The target was a protein from Erysipelotrichales containing a resolvase/invertase-type recombinase catalytic domain, and the sequence used may cover only one domain of it.

Target sequence: MQKKIKILIYCRIGEQLSRNLLDYLVDQLKVSVIQNHMDIIGVIKKISTEKWLNSFEMRRLIISLVKKEITVIFVNYSSRISMFPATYDEFEMYCHVHDVLVSLFMI

The starting design, an 80-residue minibinder: MSLKAYLSVLKLFFKQQPDEIGEIPETAEEQIEVFKEYTEKRMKELEATASPKRRKLLKQARKNQEKRDKELDEMLKEYQ

This is the structural model for those sequences.
Amino acid sequence: MQKKIKILIYCRIGEQLSRNLLDYLVDQLKVSVIQNHMDIIGVIKKISTEKWLNSFEMRRLIISLVKKEITVIFVNYSSRISMFPATYDEFEMYCHVHDVLVSLFMI
Amino acid sequence: MSLKAYLSVLKLFFKQQPDEIGEIPETAEEQIEVFKEYTEKRMKELEATASPKRRKLLKQARKNQEKRDKELDEMLKEYQ
Repeated sequence: MQKKIKILIYCRIGEQLSRNLLDYLVDQLKVSVIQNHMDIIGVIKKISTEKWLNSFEMRRLIISLVKKEITVIFVNYSSRISMFPATYDEFEMYCHVHDVLVSLFMI
Repeated sequence: MSLKAYLSVLKLFFKQQPDEIGEIPETAEEQIEVFKEYTEKRMKELEATASPKRRKLLKQARKNQEKRDKELDEMLKEYQ
């Protein structure tokens, strides 16, 4: 495998923000990530819904991270705040179980 | 994962955290120590509210954390 860190960006924003703004903010993070020699394997962009990842969707995401050899997932801070604390804690726990680091970014 | 790769992740981590890490530590040693302290704090918080099912998962997570901390310490010795 190559030495670059493989990462995934997960960004979820509120409905009050436009898709163009979402794209711009994610592109800014991509620039920072590339400047730090990281390989972006995937980007997940969502506009706010009432529901967060259920257990099935969370499991599928974690399995995908492991299969793609992703070692860091970047999650926007707004997404963490709008999750129920127990849901984010469970997500973080499963990431740690599979040796995946969770890093927050301000959007 | 190499030490340089870890430090690259940590720079973004420190910049993005709302937990009032006032400024990014200058040395690799300081950056790694702050990271280890943060991850230990998070692990303790997760353990404090864990159900019995989650405790088993957290034992594996803690093993991974301990392995990473040891690897970081070893890489720091070689970094000099």

The site on the target combined strands and helices. Ile5, Met38, Val72, Phe74 and Leu101 offered hydrophobic surface on and around the strands. A helix carried the acidic Asp89, Glu90 and Glu92, followed by Met93, His96 and Val97, with Asp99 in the loop beyond. Every structure and change in binding here came from a computational model, and none was measured.

## Variant 1: Arg42Ile

Arg42Ile, in the binder's second helix, was predicted to be strongly deleterious. The arginine had formed salt bridges with target Asp89 and Glu92, despite lying near the target's positive Arg80. With isoleucine, the binder could not be placed reliably, perhaps because a hydrocarbon side chain offered those acids no polar partner.

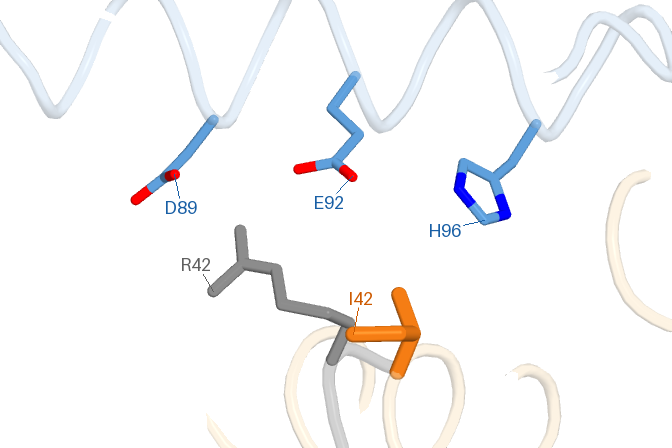
Arg42Ile is shown beside target Asp89, Glu92 and His96, with the old side chain gray, the new one orange and target residues blue. Dashes in these pictures mark polar contacts in a single prediction; the description keeps to bonds found in a majority of the models.

## Variant 2: Leu12Phe + Leu46Asn + Arg54Phe

Leu12Phe + Leu46Asn + Arg54Phe changed each helix, and the prediction was strongly deleterious. Leu12 had nestled against target Ser32, Val33, Met38 and Phe74, Leu46 had touched target Asp89 and Glu92, and Arg54 had paired with target Glu90. No dependable complex emerged, and the damage could not be traced to one substitution.

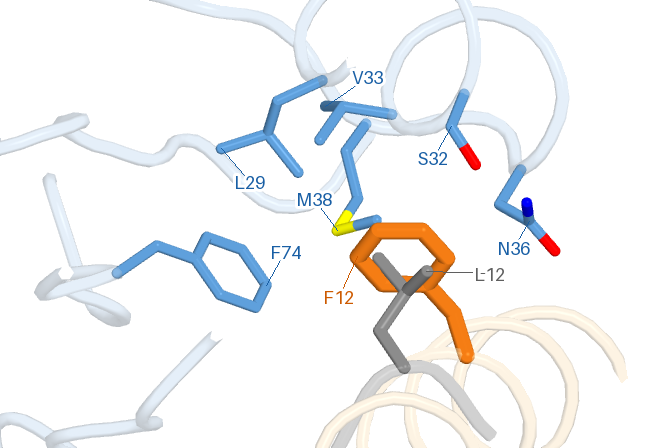
Leu12Phe is shown among target Ser32, Val33, Met38 and Phe74.

## Variant 3: Arg68Gly

In the third helix, Arg68Gly was predicted to be strongly deleterious. The arginine had rested against target Leu101, and without it the binding geometry became uncertain. Glycine may have both removed that packing and loosened the helix.

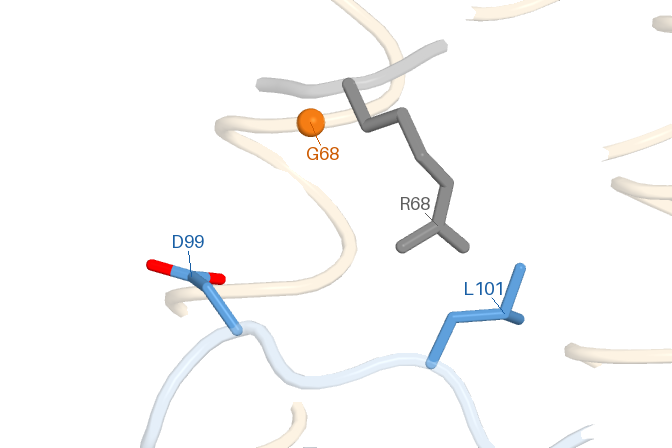
Arg68Gly is shown near target Asp99 and Leu101.

## Variant 4: Asn64Thr

Asn64Thr, also in the third helix, was predicted to be beneficial, and this variant became the current lead. Asparagine had hydrogen-bonded to the backbone of target His96 and Val97. Threonine kept the Val97 bond and added packing against Val97 and Asp99, suggesting that a hydroxyl paired with a methyl group suited this end of the target helix. Elsewhere, binder Met43 reached target His96 and binder Leu46 reached target Met93.

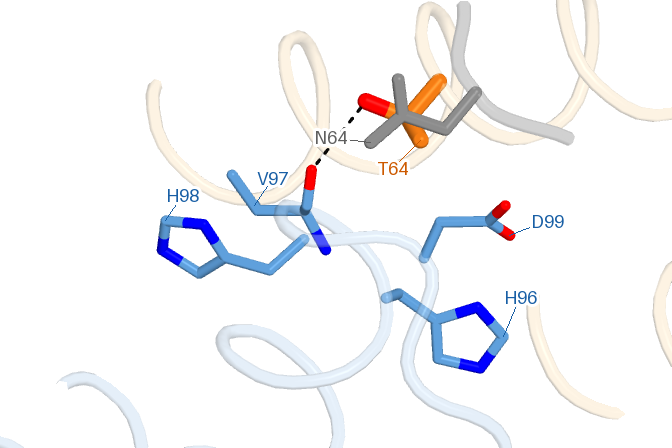
Asn64Thr is shown with target His96, Val97, His98 and Asp99.

## Variant 5: Val9Leu + Gln17Gly + Gln65Ile

Val9Leu + Gln17Gly + Gln65Ile was predicted to be beneficial, and all three were carried forward. In the first helix, Leu9 kept valine's contacts with target Ile5 and Val72 and also reached Met38 and Leu101. In the third, Ile65 settled against target His96, which glutamine had only grazed. The loop substitution at 17 gave up a hydrogen bond to the backbone of target Leu104, a loss that the fuller hydrophobic packing plausibly outweighed.

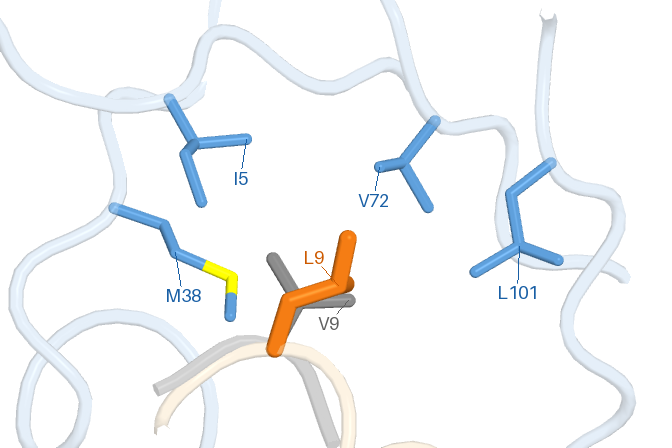
Val9Leu is shown among target Ile5, Met38, Val72 and Leu101.

## Variant 6: Lys11Asn + Pro18Asn + Ala61Leu

The prediction for Lys11Asn + Pro18Asn + Ala61Leu was strongly deleterious, with no trustworthy placement of the binder. Lys11 had lacked a steady partner, while Pro18 had touched target Tyr77 and Met106. Ala61 had sat against target His96 and Val97, where leucine may have been too large, although its effect was not isolated.

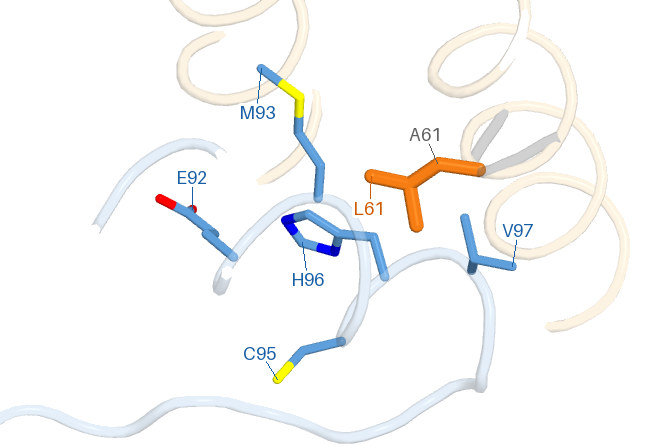
Ala61Leu is overlaid on the earlier design's pose near target Met93, His96 and Val97.

## Variant 7: Pro18Met + Leu46Tyr + Ala61Val

Pro18Met + Leu46Tyr + Ala61Val was likewise predicted to be strongly deleterious, leaving the complex ill-defined. Leu46 had fitted against target Asp89 and Met93, and tyrosine may have crowded them. Binder Pro18 and Ala61 were also replaced again, so either could have contributed.

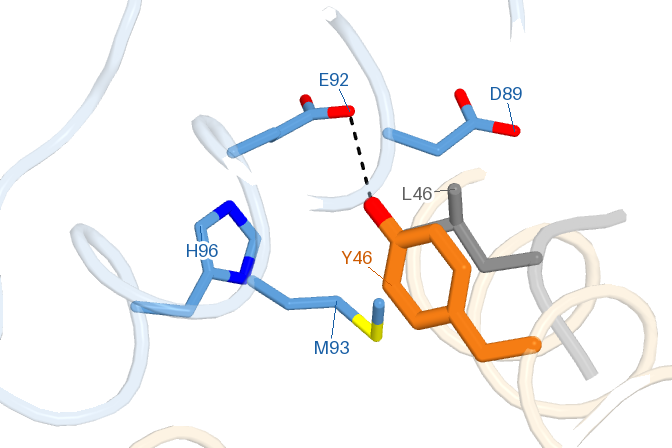
Leu46Tyr is shown beside target Asp89, Glu92, Met93 and His96.

## Variant 8: Leu9Phe + Arg54Gln + Glu66Lys

Leu9Phe + Arg54Gln + Glu66Lys was predicted to be beneficial and became the current lead. Phe9 lay across target Val72, Leu101 and Ser103, giving up Ile5 and Met38. Gln54 replaced the salt bridge to target Glu90 with a hydrogen bond, and position 66 still had no steady contact. Meanwhile, binder Met1 gained packing against target Thr71 and Leu101, as did binder Tyr6 against Leu101. The ring may have helped seat this end of the binder on the strands.

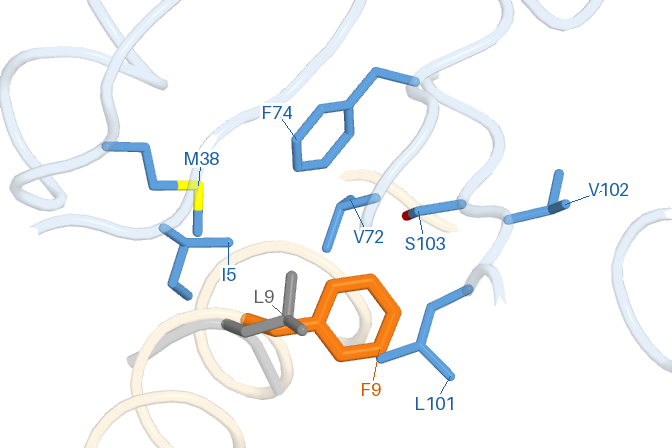
Leu9Phe is shown with target Ile5, Met38, Val72, Leu101 and Ser103.

## Variant 9: Gln16Ala + Thr49His + Arg68Trp

A strongly deleterious effect was predicted for Gln16Ala + Thr49His + Arg68Trp. Arg68 had by now formed a salt bridge with target Asp99, which tryptophan exchanged for a hydrogen bond and broad packing. Ala16 lost glutamine's contact with target Phe105, and His49 found no steady partner. The binder shifted and lost its Met1 and Ala5 contacts, so the local gains may have come at the expense of overall fit.

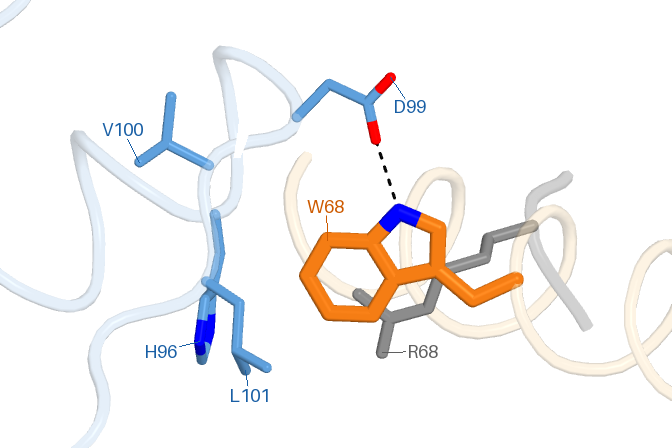
Arg68Trp is shown against target His96, Asp99, Val100 and Leu101.

## Variant 10: Ala5Glu + Gln16Asn + Gly17Leu

Ala5Glu + Gln16Asn + Gly17Leu was predicted to be deleterious. Glu5 only brushed target Ile5, where alanine had packed, perhaps because a charge suited that hydrophobic neighbor poorly. Asn16 still touched target Phe105 but lost the backbone hydrogen bond to target Met106, and Leu17 made no lasting contact in return.

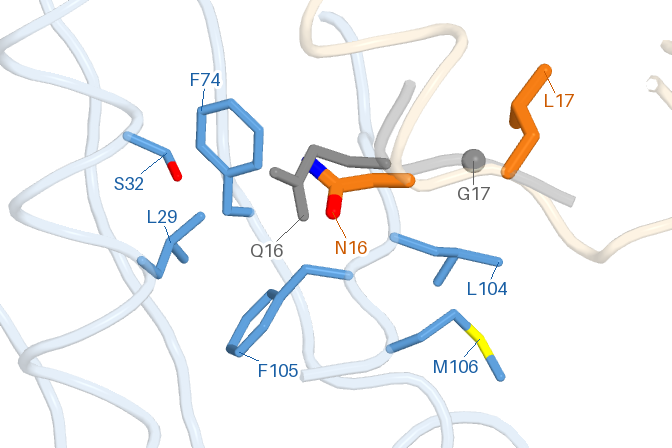
Gln16Asn + Gly17Leu is shown near target Leu104, Phe105 and Met106.

## Variant 11: Phe9Val + Gln54Arg + Thr64Asn

Phe9Val + Gln54Arg + Thr64Asn restored three starting residues and was predicted to be strongly deleterious. Arg54 regained its salt bridge with target Glu90. However, Val9 lost target Ser103, Asn64 lost packing against target Val97, and binder Met1 and Tyr6 left target Leu101. That packing appeared to matter more than the recovered charge pair.

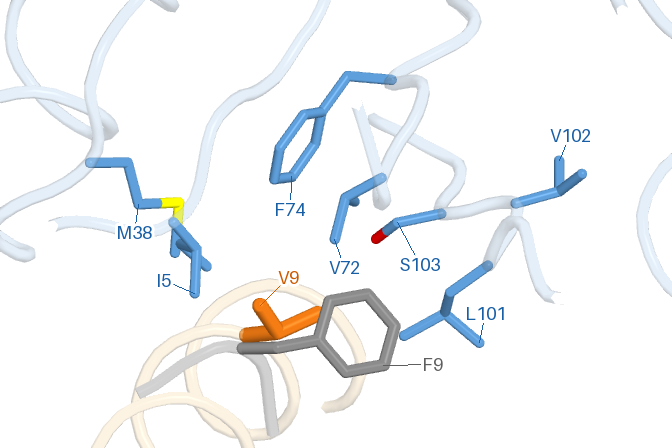
Phe9Val is shown among target Met38, Val72, Leu101 and Ser103.

## Variant 12: Phe9Met + Leu58Met + Ala61Met

With Phe9Met + Leu58Met + Ala61Met, the prediction was strongly deleterious, and no convincing arrangement emerged. Phe9 had covered the target's strands, Leu58 had touched target Met93, and Ala61 had met target His96 and Val97. Crowding at position 61 was again a possible cause, as was loss of the ring.

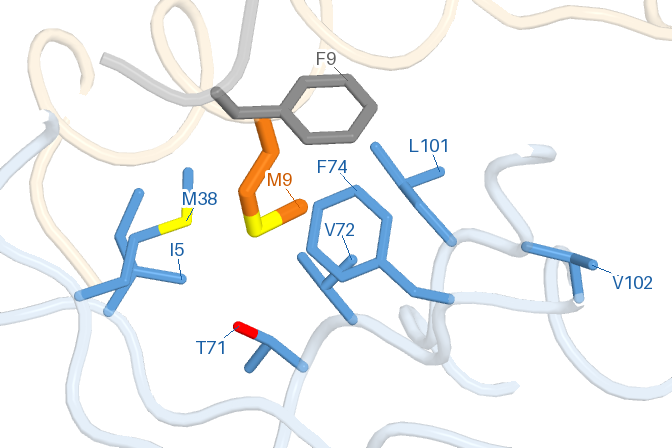
Phe9Met is shown near target Met38, Val72, Phe74 and Leu101.

## Variant 13: Phe9Val + Phe13Tyr + Leu46Ala

Phe9Val + Phe13Tyr + Leu46Ala was predicted to be deleterious. Tyr13 touched target Ser103 just as phenylalanine had. Val9 traded target Leu101 and Ser103 for Met38, and Ala46 no longer reached target Glu92 or Met93. The smaller side chains probably left both regions underfilled.

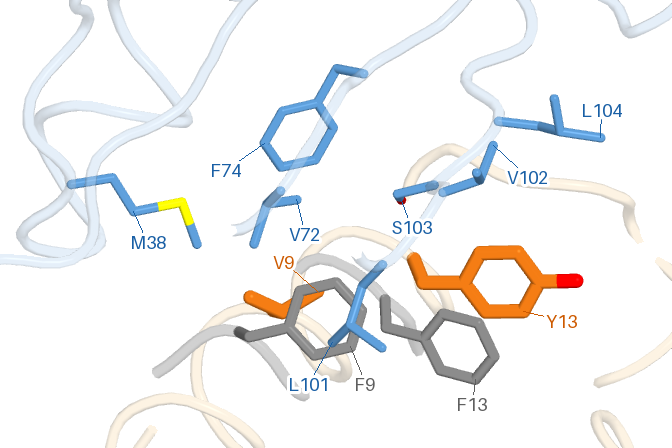
Phe9Val + Phe13Tyr is shown with target Met38, Val72, Leu101 and Ser103.

## Variant 14: Gly17Trp + Arg42Asn + Thr49Arg

Gly17Trp + Arg42Asn + Thr49Arg was predicted to be neutral, so the current lead stood. Trp17 only skimmed target Leu104. Asn42 gave up arginine's salt bridges but hydrogen-bonded to target Glu92 and His96, while Arg49, farther along the second helix, paired with target Asp89. Arg42 thus seemed replaceable when the acids still had polar partners.

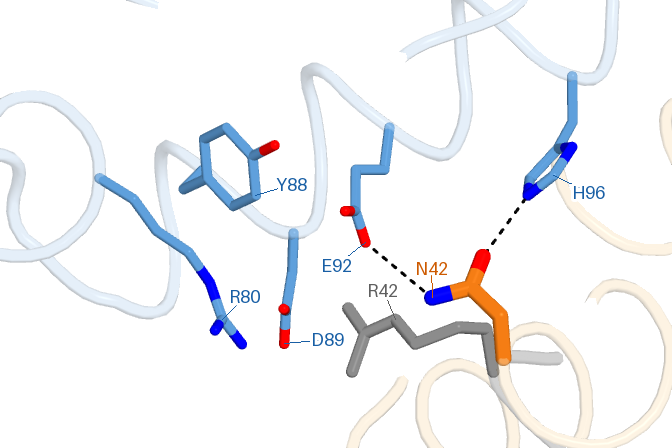
Arg42Asn is shown beside target Arg80, Asp89, Glu92 and His96.

## Variant 15: Lys11Arg + Leu46Ile + Arg68Asp

Lys11Arg + Leu46Ile + Arg68Asp was predicted to be strongly deleterious, and the binder's position was left unresolved. Lys11 had scarcely touched target Asn36. More plausibly, Asp68 repelled target Asp99, arginine's former partner, or the beta-branched Ile46 fitted the target helix poorly.

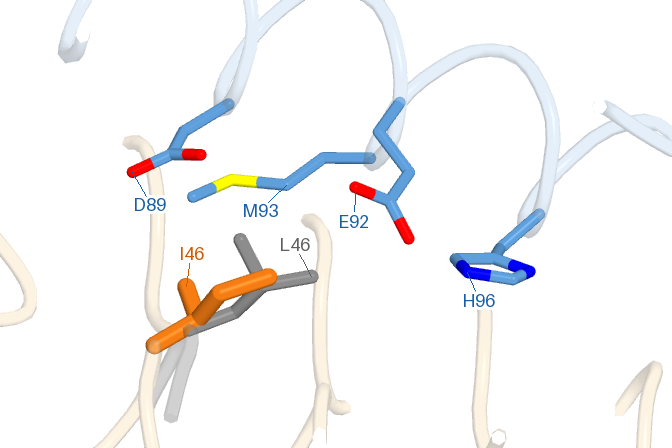
Leu46Ile is overlaid on the earlier design's pose beside target Asp89, Glu92 and Met93.

## Variant 16: Arg42Gln + Leu58Met + Ile65Thr

For Arg42Gln + Leu58Met + Ile65Thr, the predicted effect was strongly deleterious. It removed the charge facing target Asp89 and Glu92 and altered the side chains lying against target Met93 and His96. With no reliable complex, the contacts could not show which change mattered.

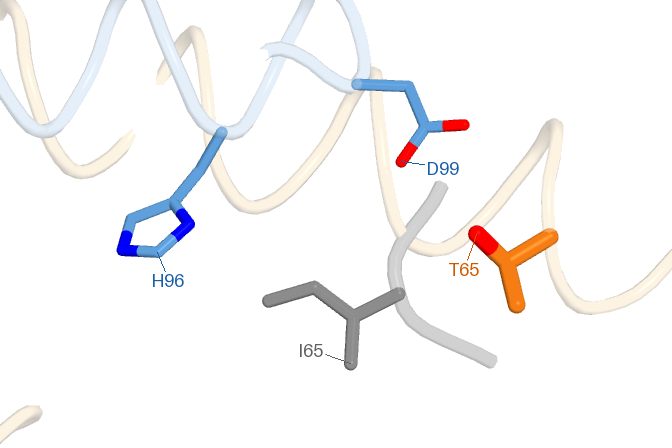
Ile65Thr is overlaid on the earlier design's pose near target His96 and Asp99.

## The resulting design

The best design was variant 8, which was predicted to bind far better than the start. It carried Val9Phe + Gln17Gly + Arg54Gln + Asn64Thr + Gln65Ile + Glu66Lys, and its interface was modelled with confidence.

Final sequence: MSLKAYLSFLKLFFKQGPDEIGEIPETAEEQIEVFKEYTEKRMKELEATASPKQRKLLKQARKTIKKRDKELDEMLKEYQ

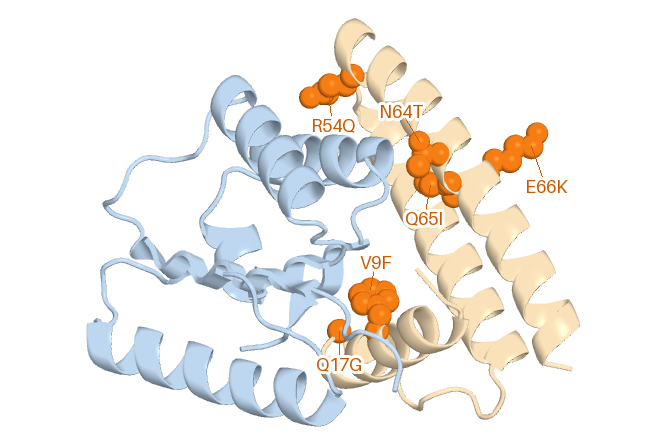
The whole final complex is shown with the target pale blue, the binder pale orange and side chains that differ from the start as orange spheres.

Over the target's strands, the predictions favored hydrophobic coverage by a large side chain at binder position 9, with phenylalanine in the best combination, supported by Met1, Ala5, Tyr6 and Leu12. Gln16 held the edge at target Phe105 and Met106. Along the target helix, they favored leucine at 46, a small alanine at 61, threonine at 64 and isoleucine at 65. Of the gains, only Asn64Thr was tested alone.

For the target's acids, the predictions favored positive or hydrogen-bonding partners on the binder: Arg42 facing Asp89 and Glu92 (or Asn42 together with Arg49), Gln54 facing Glu90, and Arg68 facing Asp99. They argued directly against isoleucine at 42 and glycine at 68. From combined substitutions only, they also suggested avoiding extra bulk at 61, a shrunken side chain at 9, replacement of Leu46, a shortened Gln16, and an acid or a large ring at 68.